# Exploring a nanobody interface with a RelE/ParE family toxin

The target is a type II toxin-antitoxin system RelE/ParE family toxin from an Acidobacteriota bacterium.

Target sequence: MARVIKRVAAKRDLTDHFVFLGENASVDVARRFLHACNVSFQALAQMPELGAQRSFRNHRFSSVRAWPVKGFERYLIFYSPLTDGVEILRVIHGARDIERLFHFH

Starting nanobody, numbered sequentially along the chain: QVQLAETGGGLVQPGGARTLSCAASESVSNFLEMGWYRQAPGKPRELVAEIAKRGRTYYGDSLKGRFTISRDNAANTVNLQMNNLAPEDTALYYCNAGLPRDGGINNYWGQGTQVTVSS

Structure prediction before any mutation:
Amino acid sequence: MARVIKRVAAKRDLTDHFVFLGENASVDVARRFLHACNVSFQALAQMPELGAQRSFRNHRFSSVRAWPVKGFERYLIFYSPLTDGVEILRVIHGARDIERLFHFH
Amino acid sequence: QVQLAETGGGLVQPGGARTLSCAASESVSNFLEMGWYRQAPGKPRELVAEIAKRGRTYYGDSLKGRFTISRDNAANTVNLQMNNLAPEDTALYYCNAGLPRDGGINNYWGQGTQVTVSS
């Protein structure tokens, strides 16, 4: 089975989104979000080229790709392909957080 | 389908103020999140302000203090009060709302209302 590796920042993102959704929608919606993320992570691990390649000023991030979470399309998964899977870098609310992602330095 | 309608755009002098309103075809108290985004020509769309169902507000980086978002349940609107407007605030302003539906969150956008700040 292809691997899914999550960075600490991505794990923190998932927790923050779970709390937001639980408080503002319901725990059921928050659980569905995490499930949708995991399903999306597995799909990306099987087919790492699914996401759109992102252009960054720092060329060291040229392999970073983005993919929307199914059913939660405002949330974007940022990841890099691995030889046998993917590394999940961030899970970002695309409207609120996109500028902060691109300011790594 | 949920429909969002923006009003309140137009021409404003620098230093002026303006209130944008977003009316929804469904109760504004039902949305997980509702807010305002803007896009100036040649620039990416950016968050202006957002209000969550439980009332917590979020603002774009340099906009807090000048812009205020509020929800008016009686009028069924989400409003953006903009103060001390400057030419860099010229943009097409969009209402956006997220509604939990069909196992996820459906997102809806208005058509946008133009705010133009000219000297």
């Amino acid at each position: 089975m292809a691997r899914v590796i999550k960075r600490v920042a991505a794990k923190r993102d998932l927790t923050d989104h779970f709390v937001f959704l639980g408080e503002n929608a319901s725990v059921d919606v928050a659980r569905r979000f995490l499930h949708a993320c995991n399903v999306s992570f597995q799909a990306l691990a099987q087919m790492p080229e699914l996401g759109a390649q992102r252009s960054f000023r720092n060329h060291r991030f040229s392999s970073v790709r983005a993919w929307p979470v199914k059913g939660f399309e405002r949330y974007l998964i940022f990841y890099s392909p691995l030889t046998d899977g993917v590394e999940i870098l961030r899970v970002i609310h695309g409207a609120r957080d996109i500028e902060r992602l691109f300011h790594f330095h | 389908q949920v429909q969002l309608a923006e009003t309140g755009g137009g021409l404003v002098q620098p230093g002026g103020a303006r209130t944008l309103s977003c009316a929804a075809s469904e109760s504004v108290s039902n949305f997980l999140e509702m807010g305002w985004y803007r896009q100036a020509p040649g620039k990416p769309r950016e968050l202006v302000a957002e209000i969550a169902k439980r009332g917590r507000t979020y603002y774009g980086d340099s906009l807090k203090g000048r812009f205020t978002i509020s929800r008016d349940n009686a009028a069924n609107t989400v409003n953006l009060q903009m103060n001390n407007l400057a030419p860099e605030d010229t943009a097409l302003y969009y209402c956006n709302a997220g509604l939990p539906r069909d196992g996820g969150i459906n997102n809806y956008w208005g058509q946008g209302t133009q705010v133009t700040v000219s000297s």

All structures and effects described here are model predictions, and none has been checked by experiment.

## Glu50 to Thr

The nanobody's Glu50, in CDR2, forms a salt bridge with the target's Arg96. What happens when it becomes Thr?

The mutation is predicted to weaken binding greatly, and the starting design stays. The mutant has no reliably modelled placement on the target. Thr is short and uncharged, so the likely cost is the loss of a negative partner for Arg96.

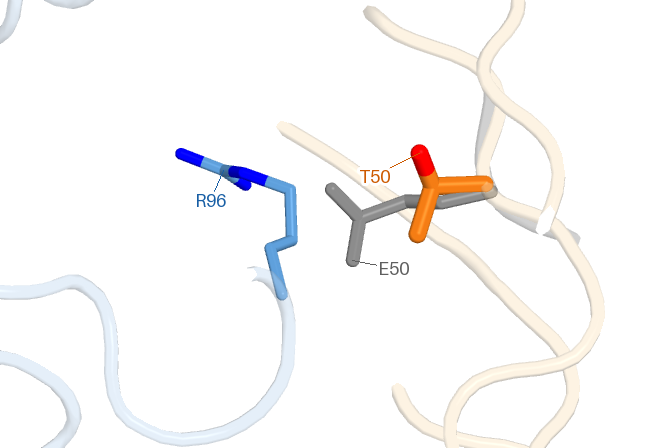
Glu50 to Thr, overlaid on the earlier design's pose near the target's Arg96, with the old side chain gray, the new one orange and target residues blue. Throughout, dashed lines are the polar contacts of just the one model drawn; the description keeps to bonds found in a majority of the models.

## Arg54 to Lys

Arg54, in the nanobody's CDR2, rests against the target's Glu23 and makes a backbone hydrogen bond to its Asn24. How does Lys compare?

Predicted binding is about the same, and Arg54 stays. Lys keeps those interactions and adds a hydrogen bond to the Glu23 backbone, while elsewhere the nanobody's Glu33 loses its salt bridge to the target's Arg96. These changes may offset each other, or both may matter little.

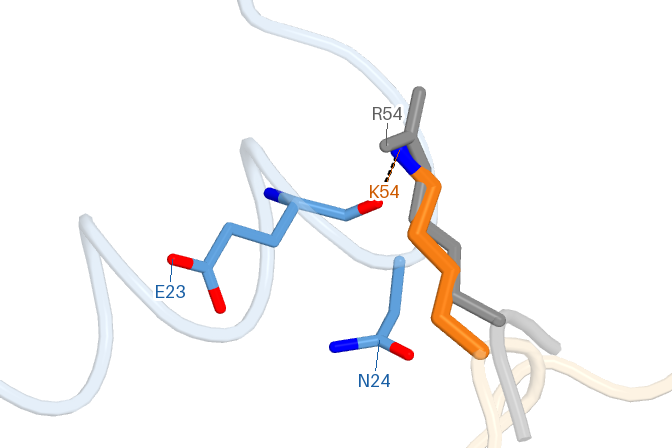
Arg54 to Lys, beside the target's Glu23 and Asn24.

## Ile105 to Phe

In the nanobody's CDR3, Ile105 lies against the target's Phe72, and its backbone hydrogen-bonds to that of the target's Gly71. What would Phe do here?

This mutant is expected to be a much weaker binder and is dropped. No dependable bound structure emerges. Although both residues are hydrophobic, a broad ring may not fit while the two backbones stay close enough to pair.

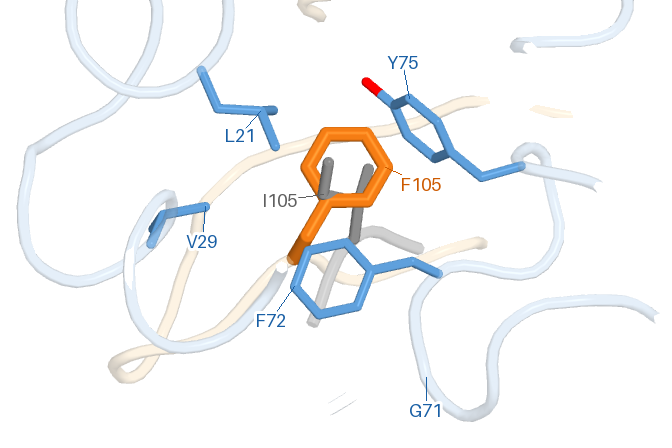
Ile105 to Phe, with the target's Leu21, Val29, Gly71, Phe72 and Tyr75.

## Gly104 to Arg

The neighboring CDR3 residue, Gly104, only grazes the target's Gly71 and Phe72. What follows from changing it to Arg?

The mutation is predicted to strengthen binding, and this mutant becomes the best design so far. Arg104 lies against Gly71 and forms a salt bridge with the target's Glu73. The gain probably comes from a long, positive side chain reaching loop surface that Gly leaves unused.

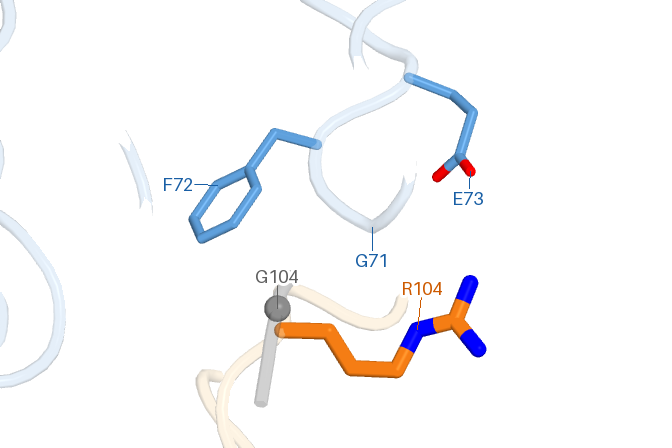
Gly104 to Arg, beside the target's Gly71, Phe72 and Glu73.

## Gly103 to Phe

Gly103, also in CDR3, makes only faint contact with the target's Arg32 and Phe72. How does Phe fare in its place?

Binding is predicted to weaken, so Gly103 stays. The ring meets the target's Asp28 and Arg32, and the nanobody's Arg54 gains a hydrogen bond to the target's Glu23 backbone. These added contacts do not explain the decline. Perhaps the loop needs the flexibility of Gly, or the ring suits its charged neighbors poorly.

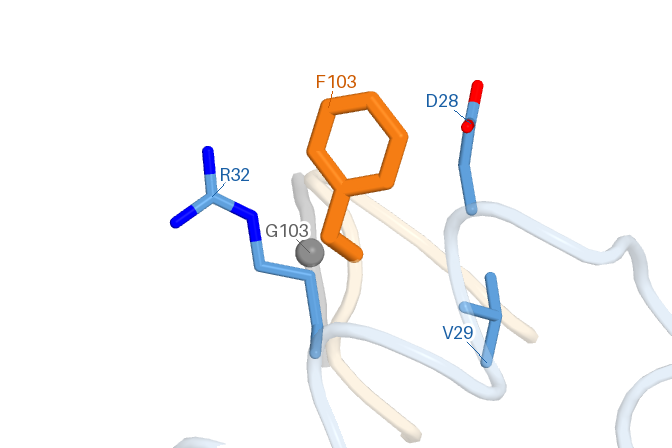
Gly103 to Phe, near the target's Asp28, Val29 and Arg32.

## Ile105 to Trp

The nanobody's Ile105 still pairs its backbone with the target's Gly71 and touches its Phe72. What if it becomes Trp?

A far weaker binder is expected, with no trustworthy bound arrangement, and Ile is retained. Together with the Phe mutant, this suggests that the space beside Phe72 suits a compact, branched side chain better than an aromatic ring.

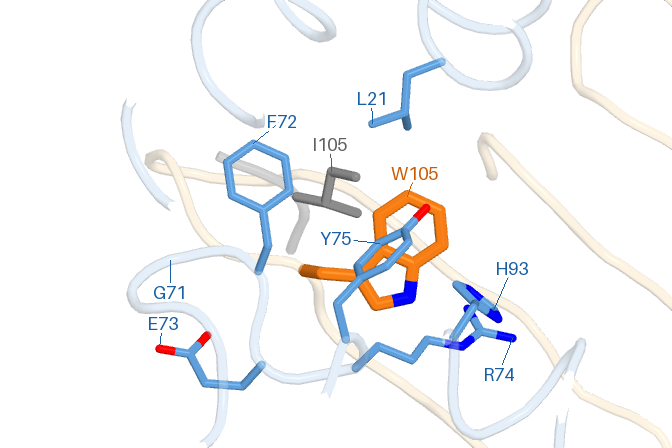
Ile105 to Trp, with the target's Leu21, Gly71 through Tyr75, and His93.

## Asn96 to Tyr and Ile105 to Ser

In the nanobody's CDR3, Asn96 hydrogen-bonds to the target's Arg74, while Ile105 contacts the target's Gly71 and Phe72. What is the effect of Tyr at 96 together with Ser at 105?

The pair is predicted to weaken binding sharply and is discarded. The complex cannot be modelled with confidence. Tyr may crowd Arg74, and Ser offers Phe72 little hydrophobic surface, but either mutation or both could be responsible.

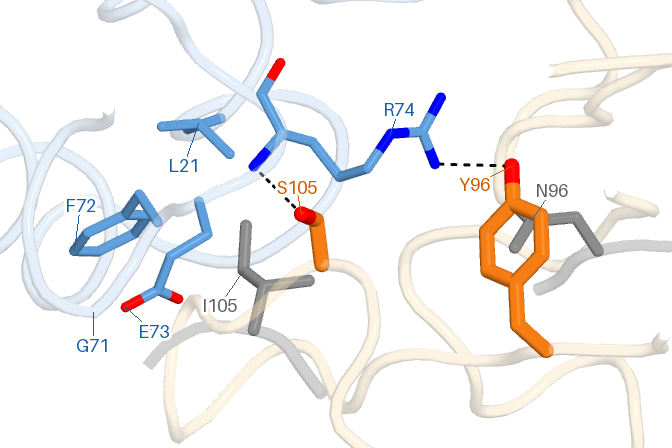
Asn96 to Tyr and Ile105 to Ser, with the target's Leu21 and Gly71 through Arg74.

## Tyr58 to Leu and Gly103 to Asp

In the best design so far, Tyr58 of CDR2 touches the target's Phe20, and Gly103 skims the target's Arg32 and Phe72. How do Leu at 58 and Asp at 103 work together?

This mutant is expected to bind much more weakly, and neither mutation is kept. Its position on the target is uncertain. Leu removes an aromatic partner for Phe20, while Asp may restrict the CDR3 loop, and the two effects cannot be separated.

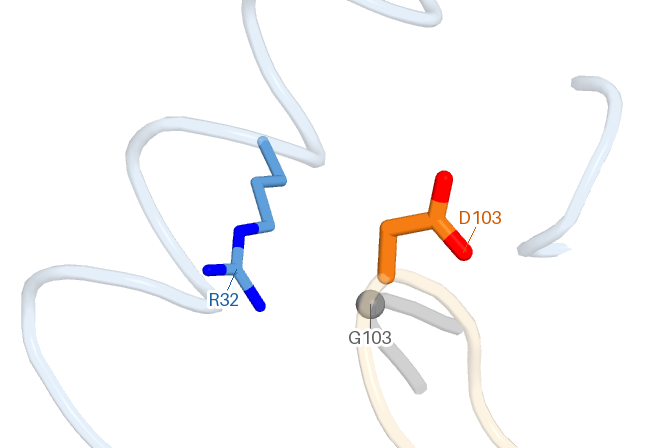
Gly103 to Asp, one mutation of the pair, near the target's Arg32.

## Tyr58 to Trp

The nanobody's Tyr58 sits against the target's Phe20. What does Trp do at this position?

The mutant is expected to be a stronger binder and takes over as the best design so far, carrying Arg104 with it. Trp58 contacts both Phe20 and the target's Arg96. Its larger ring system probably spans the two more effectively, offering hydrophobic surface to Phe and an electron-rich face that suits Arg.

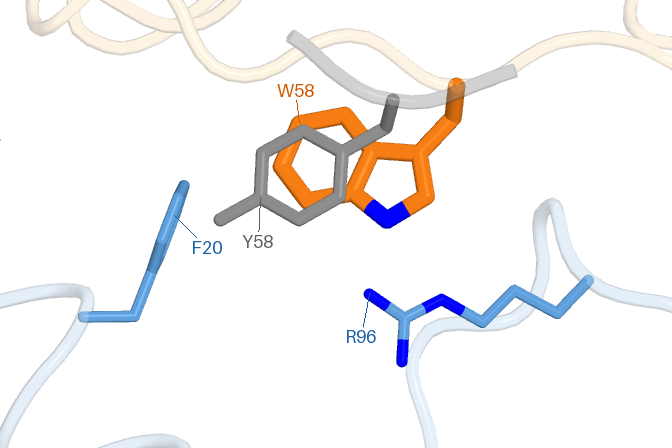
Tyr58 to Trp, with the target's Phe20 and Arg96.

## Glu33 to Phe and Asn107 to Leu

The nanobody's Glu33, in CDR1, now forms a salt bridge with the target's Arg74 and a hydrogen bond with its His93. Asn107, in CDR3, also touches Arg74. What happens with Phe at 33 and Leu at 107?

Predicted binding weakens severely, and the pair is set aside. No credible complex is obtained. Removing both polar groups may leave Arg74 poorly satisfied, though this mutant cannot show how much each contributes.

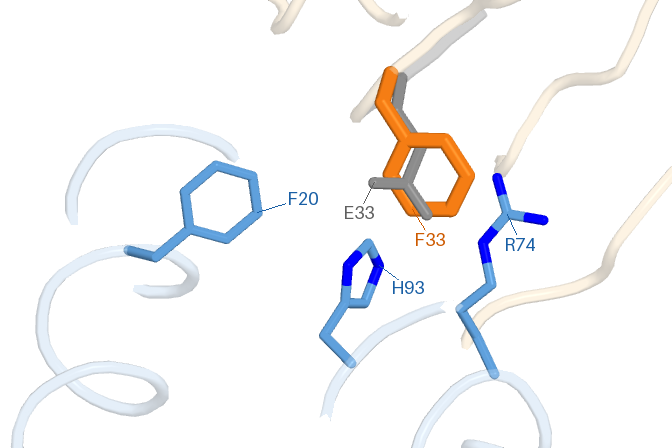
Glu33 to Phe, one mutation of the pair, with the target's Phe20, Arg74 and His93.

## Leu32 to Gln and Arg104 to Leu

Leu32, in the nanobody's CDR1, nestles against the target's Phe20, Leu21 and Asn24. The nanobody's Arg104 touches the target's Gly71 and pairs with its Glu73. What comes of Gln at 32 combined with Leu at 104?

These mutations are predicted to weaken binding greatly and are not carried forward. The binding mode is unresolved. Gln brings a polar group to a largely hydrophobic patch, and Leu cannot form a salt bridge, so either is a plausible cause.

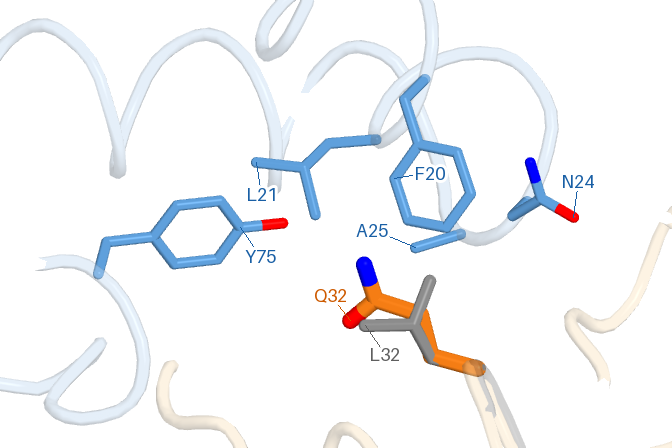
Leu32 to Gln, overlaid on the earlier design's pose, with the target's Phe20, Leu21, Asn24, Ala25 and Tyr75.

## Lys53 to His

Lys53, in CDR2, touches the target's Asn24 and hydrogen-bonds to it through the backbone. Does His change anything?

Binding is expected to be essentially unchanged, and Lys53 remains. His preserves both the contact and the hydrogen bond. Since His is mostly neutral, a full positive charge seems unnecessary here.

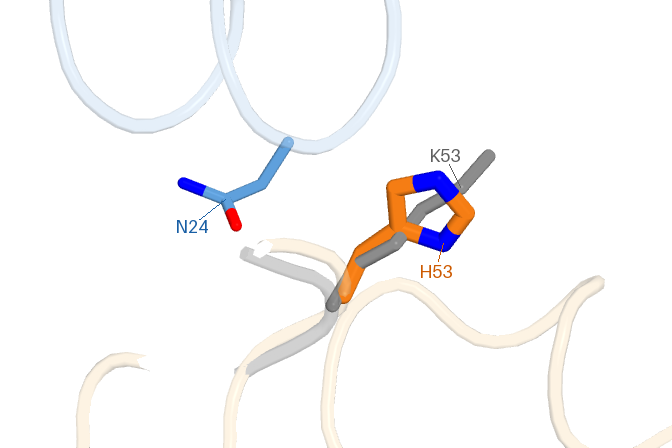
Lys53 to His, beside the target's Asn24.

## Arg54 to Ala

The nanobody's Arg54 now lies along the target's Glu23 and Asn24, with a backbone hydrogen bond to Asn24. What is the effect of trimming it to Ala?

Little difference in binding is predicted, and the best design so far keeps Arg. Ala gives up the packing but retains the hydrogen bond. With Arg, Lys and Ala faring alike, this position appears to contribute mainly through its backbone.

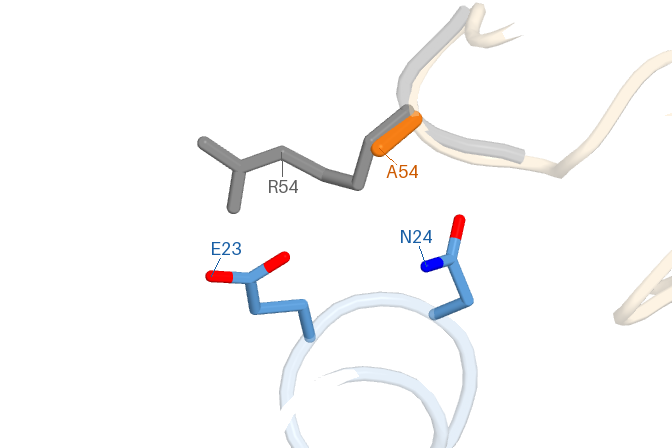
Arg54 to Ala, beside the target's Glu23 and Asn24.

## Trp58 to Ile

Trp58 of the nanobody touches the target's Phe20 and Arg96. How does Ile perform there?

The mutant is expected to be a much weaker binder, so Trp stays. No convincing bound structure is found. Hydrophobicity alone seems insufficient, and a broad, flat ring is probably needed to cover this surface. That also fits the earlier paired mutant containing Leu58.

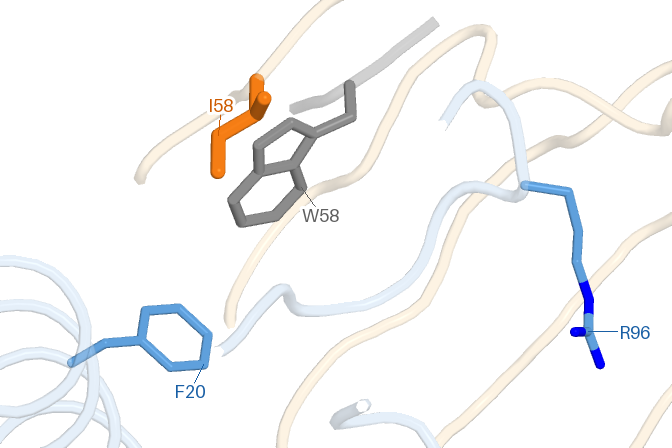
Trp58 to Ile, with the target's Phe20 and Arg96.

## Glu33 to Tyr

The nanobody's Glu33 holds a salt bridge to the target's Arg74 and a hydrogen bond to its His93. What happens when it alone becomes Tyr?

The mutation is predicted to weaken binding drastically and is dropped. The nanobody can no longer be placed reliably. Tyr can hydrogen-bond, but it is bulky and uncharged. This result, like the paired mutant containing Phe33, suggests that the site wants a carboxylate.

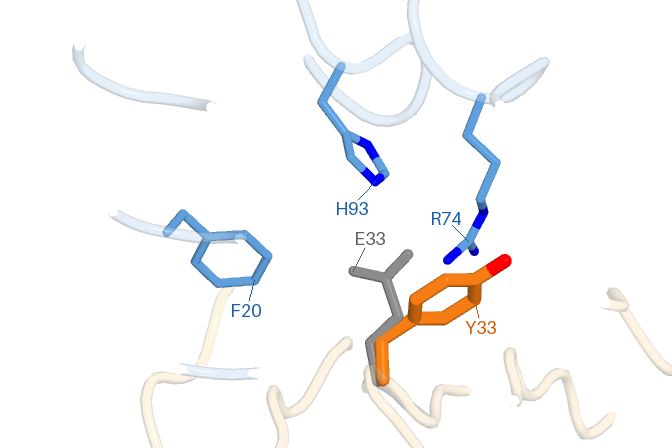
Glu33 to Tyr, overlaid on the earlier design's pose, with the target's Phe20, Arg74 and His93.

## Pro100 to Arg

Pro100, in the nanobody's CDR3, rests on the target's Ala25. How does Arg fare in its place?

Far weaker binding is expected, and Pro100 is kept. The modelled complex is too uncertain to read contacts from. Pro may hold the loop in shape, and Arg could also bring unwelcome bulk and positive charge near the target's Arg32.

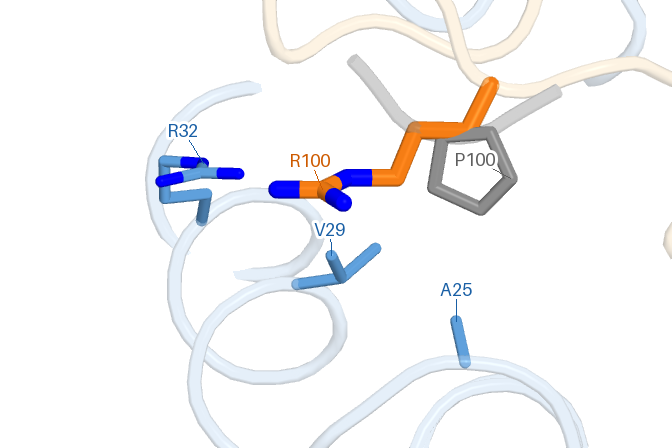
Pro100 to Arg, near the target's Ala25, Val29 and Arg32.

## Leu32 to Ile

The nanobody's Leu32 contacts Phe20, Leu21 and Asn24 in a helical stretch of the target. What difference does its isomer Ile make?

Predicted binding hardly moves, and the best design so far is unchanged. Ile touches the same target residues. The patch apparently accepts a differently branched hydrophobic side chain of the same size.

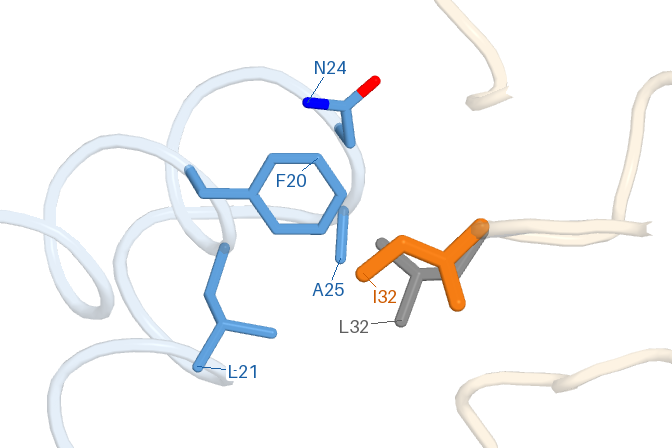
Leu32 to Ile, with the target's Phe20, Leu21, Asn24 and Ala25.

## Lys53 to Tyr

The nanobody's Lys53 both touches the target's Asn24 and makes a backbone hydrogen bond to it. What would Tyr do?

This mutant is expected to be a far weaker binder and is left behind. Tyr still touches Asn24, but the hydrogen bond disappears, as does the salt bridge between the nanobody's Arg104 and the target's Glu73. Because His is tolerated, lost charge is an unlikely explanation. The larger ring may instead shift how the nanobody sits.

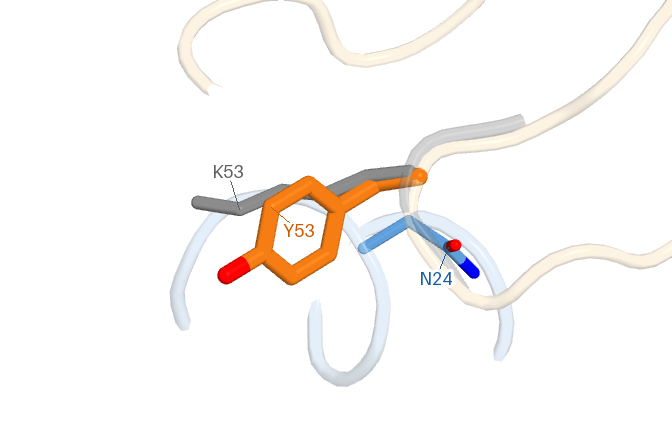
Lys53 to Tyr, beside the target's Asn24.

## Leu32 to Val and Asn107 to Ile

The nanobody's Leu32 contacts the target's Phe20, Leu21 and Asn24, and its Asn107 touches the target's Arg74. What results from Val at 32 together with Ile at 107?

The pair is predicted to strengthen binding, and both mutations are carried forward. Val32 keeps Phe20 and Asn24 but no longer reaches Leu21, while Ile107 still lies against Arg74. These contacts do not explain the gain. Val may ease the fit, or Ile may suit the hydrocarbon stem of Arg74, but neither can be credited alone.

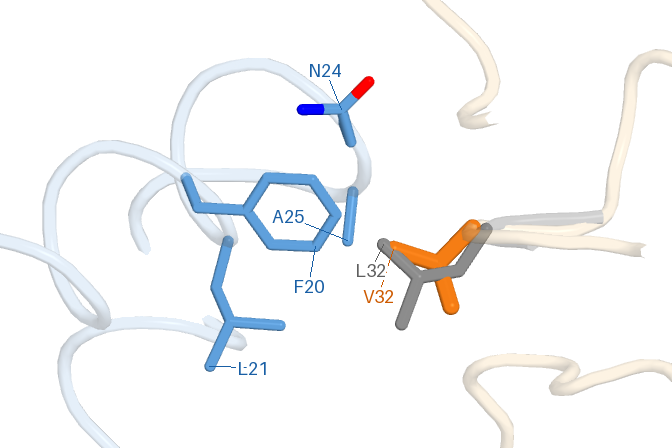
Leu32 to Val, one mutation of the pair, with the target's Phe20, Leu21, Asn24 and Ala25.

## The resulting design

The best design overall combines Gly104 to Arg, Tyr58 to Trp, Leu32 to Val and Asn107 to Ile. It is expected to be a much stronger binder than the starting nanobody, although its interface is modelled with only moderate confidence. Arg104 still touches the target's Gly71, but its salt bridge to Glu73 is absent, so that pairing may be dispensable.

Final sequence: QVQLAETGGGLVQPGGARTLSCAASESVSNFVEMGWYRQAPGKPRELVAEIAKRGRTWYGDSLKGRFTISRDNAANTVNLQMNNLAPEDTALYYCNAGLPRDGRINIYWGQGTQVTVSS

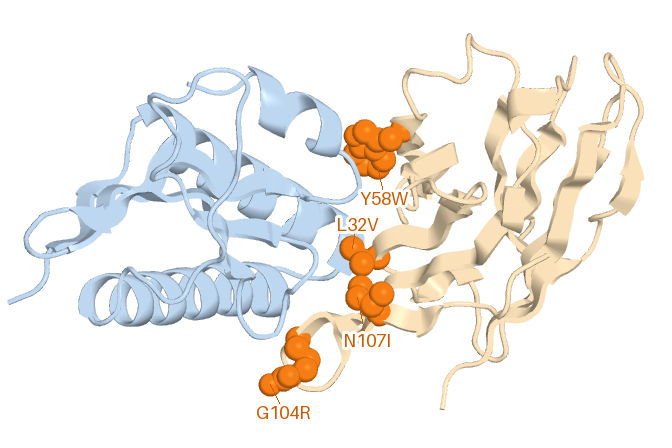
The whole final complex, with the target pale blue, the nanobody pale orange and side chains that differ from the start as orange spheres.

## What this target wants from a binder

The predictions favor negative charge facing the target's Arg74 and Arg96. In the final design, the nanobody's Glu33 and Glu50 form salt bridges with both, and Glu33 also hydrogen-bonds to the target's His93. The nanobody's Asn96 and Ile107 further surround Arg74.

Around the target's Phe20, the predictions favor an aromatic residue at nanobody position 58, with Trp the best of those tried, and an aliphatic one such as Val, Leu or Ile at 32. The backbone hydrogen bonds from nanobody positions 53 and 54 to the target's Asn24 appear worth preserving, with Lys or His accepted at 53 and Arg, Lys or Ala at 54.

In CDR3, the predictions favor Pro100, Gly103, Arg104 and Ile105, the last lying against the target's Phe72 and pairing backbones with its Gly71. They argue against removing either key glutamate, replacing the ring at 58 with an aliphatic side chain, or introducing Arg at 100, Tyr at 53, Phe at 103 or a bulky aromatic at 105.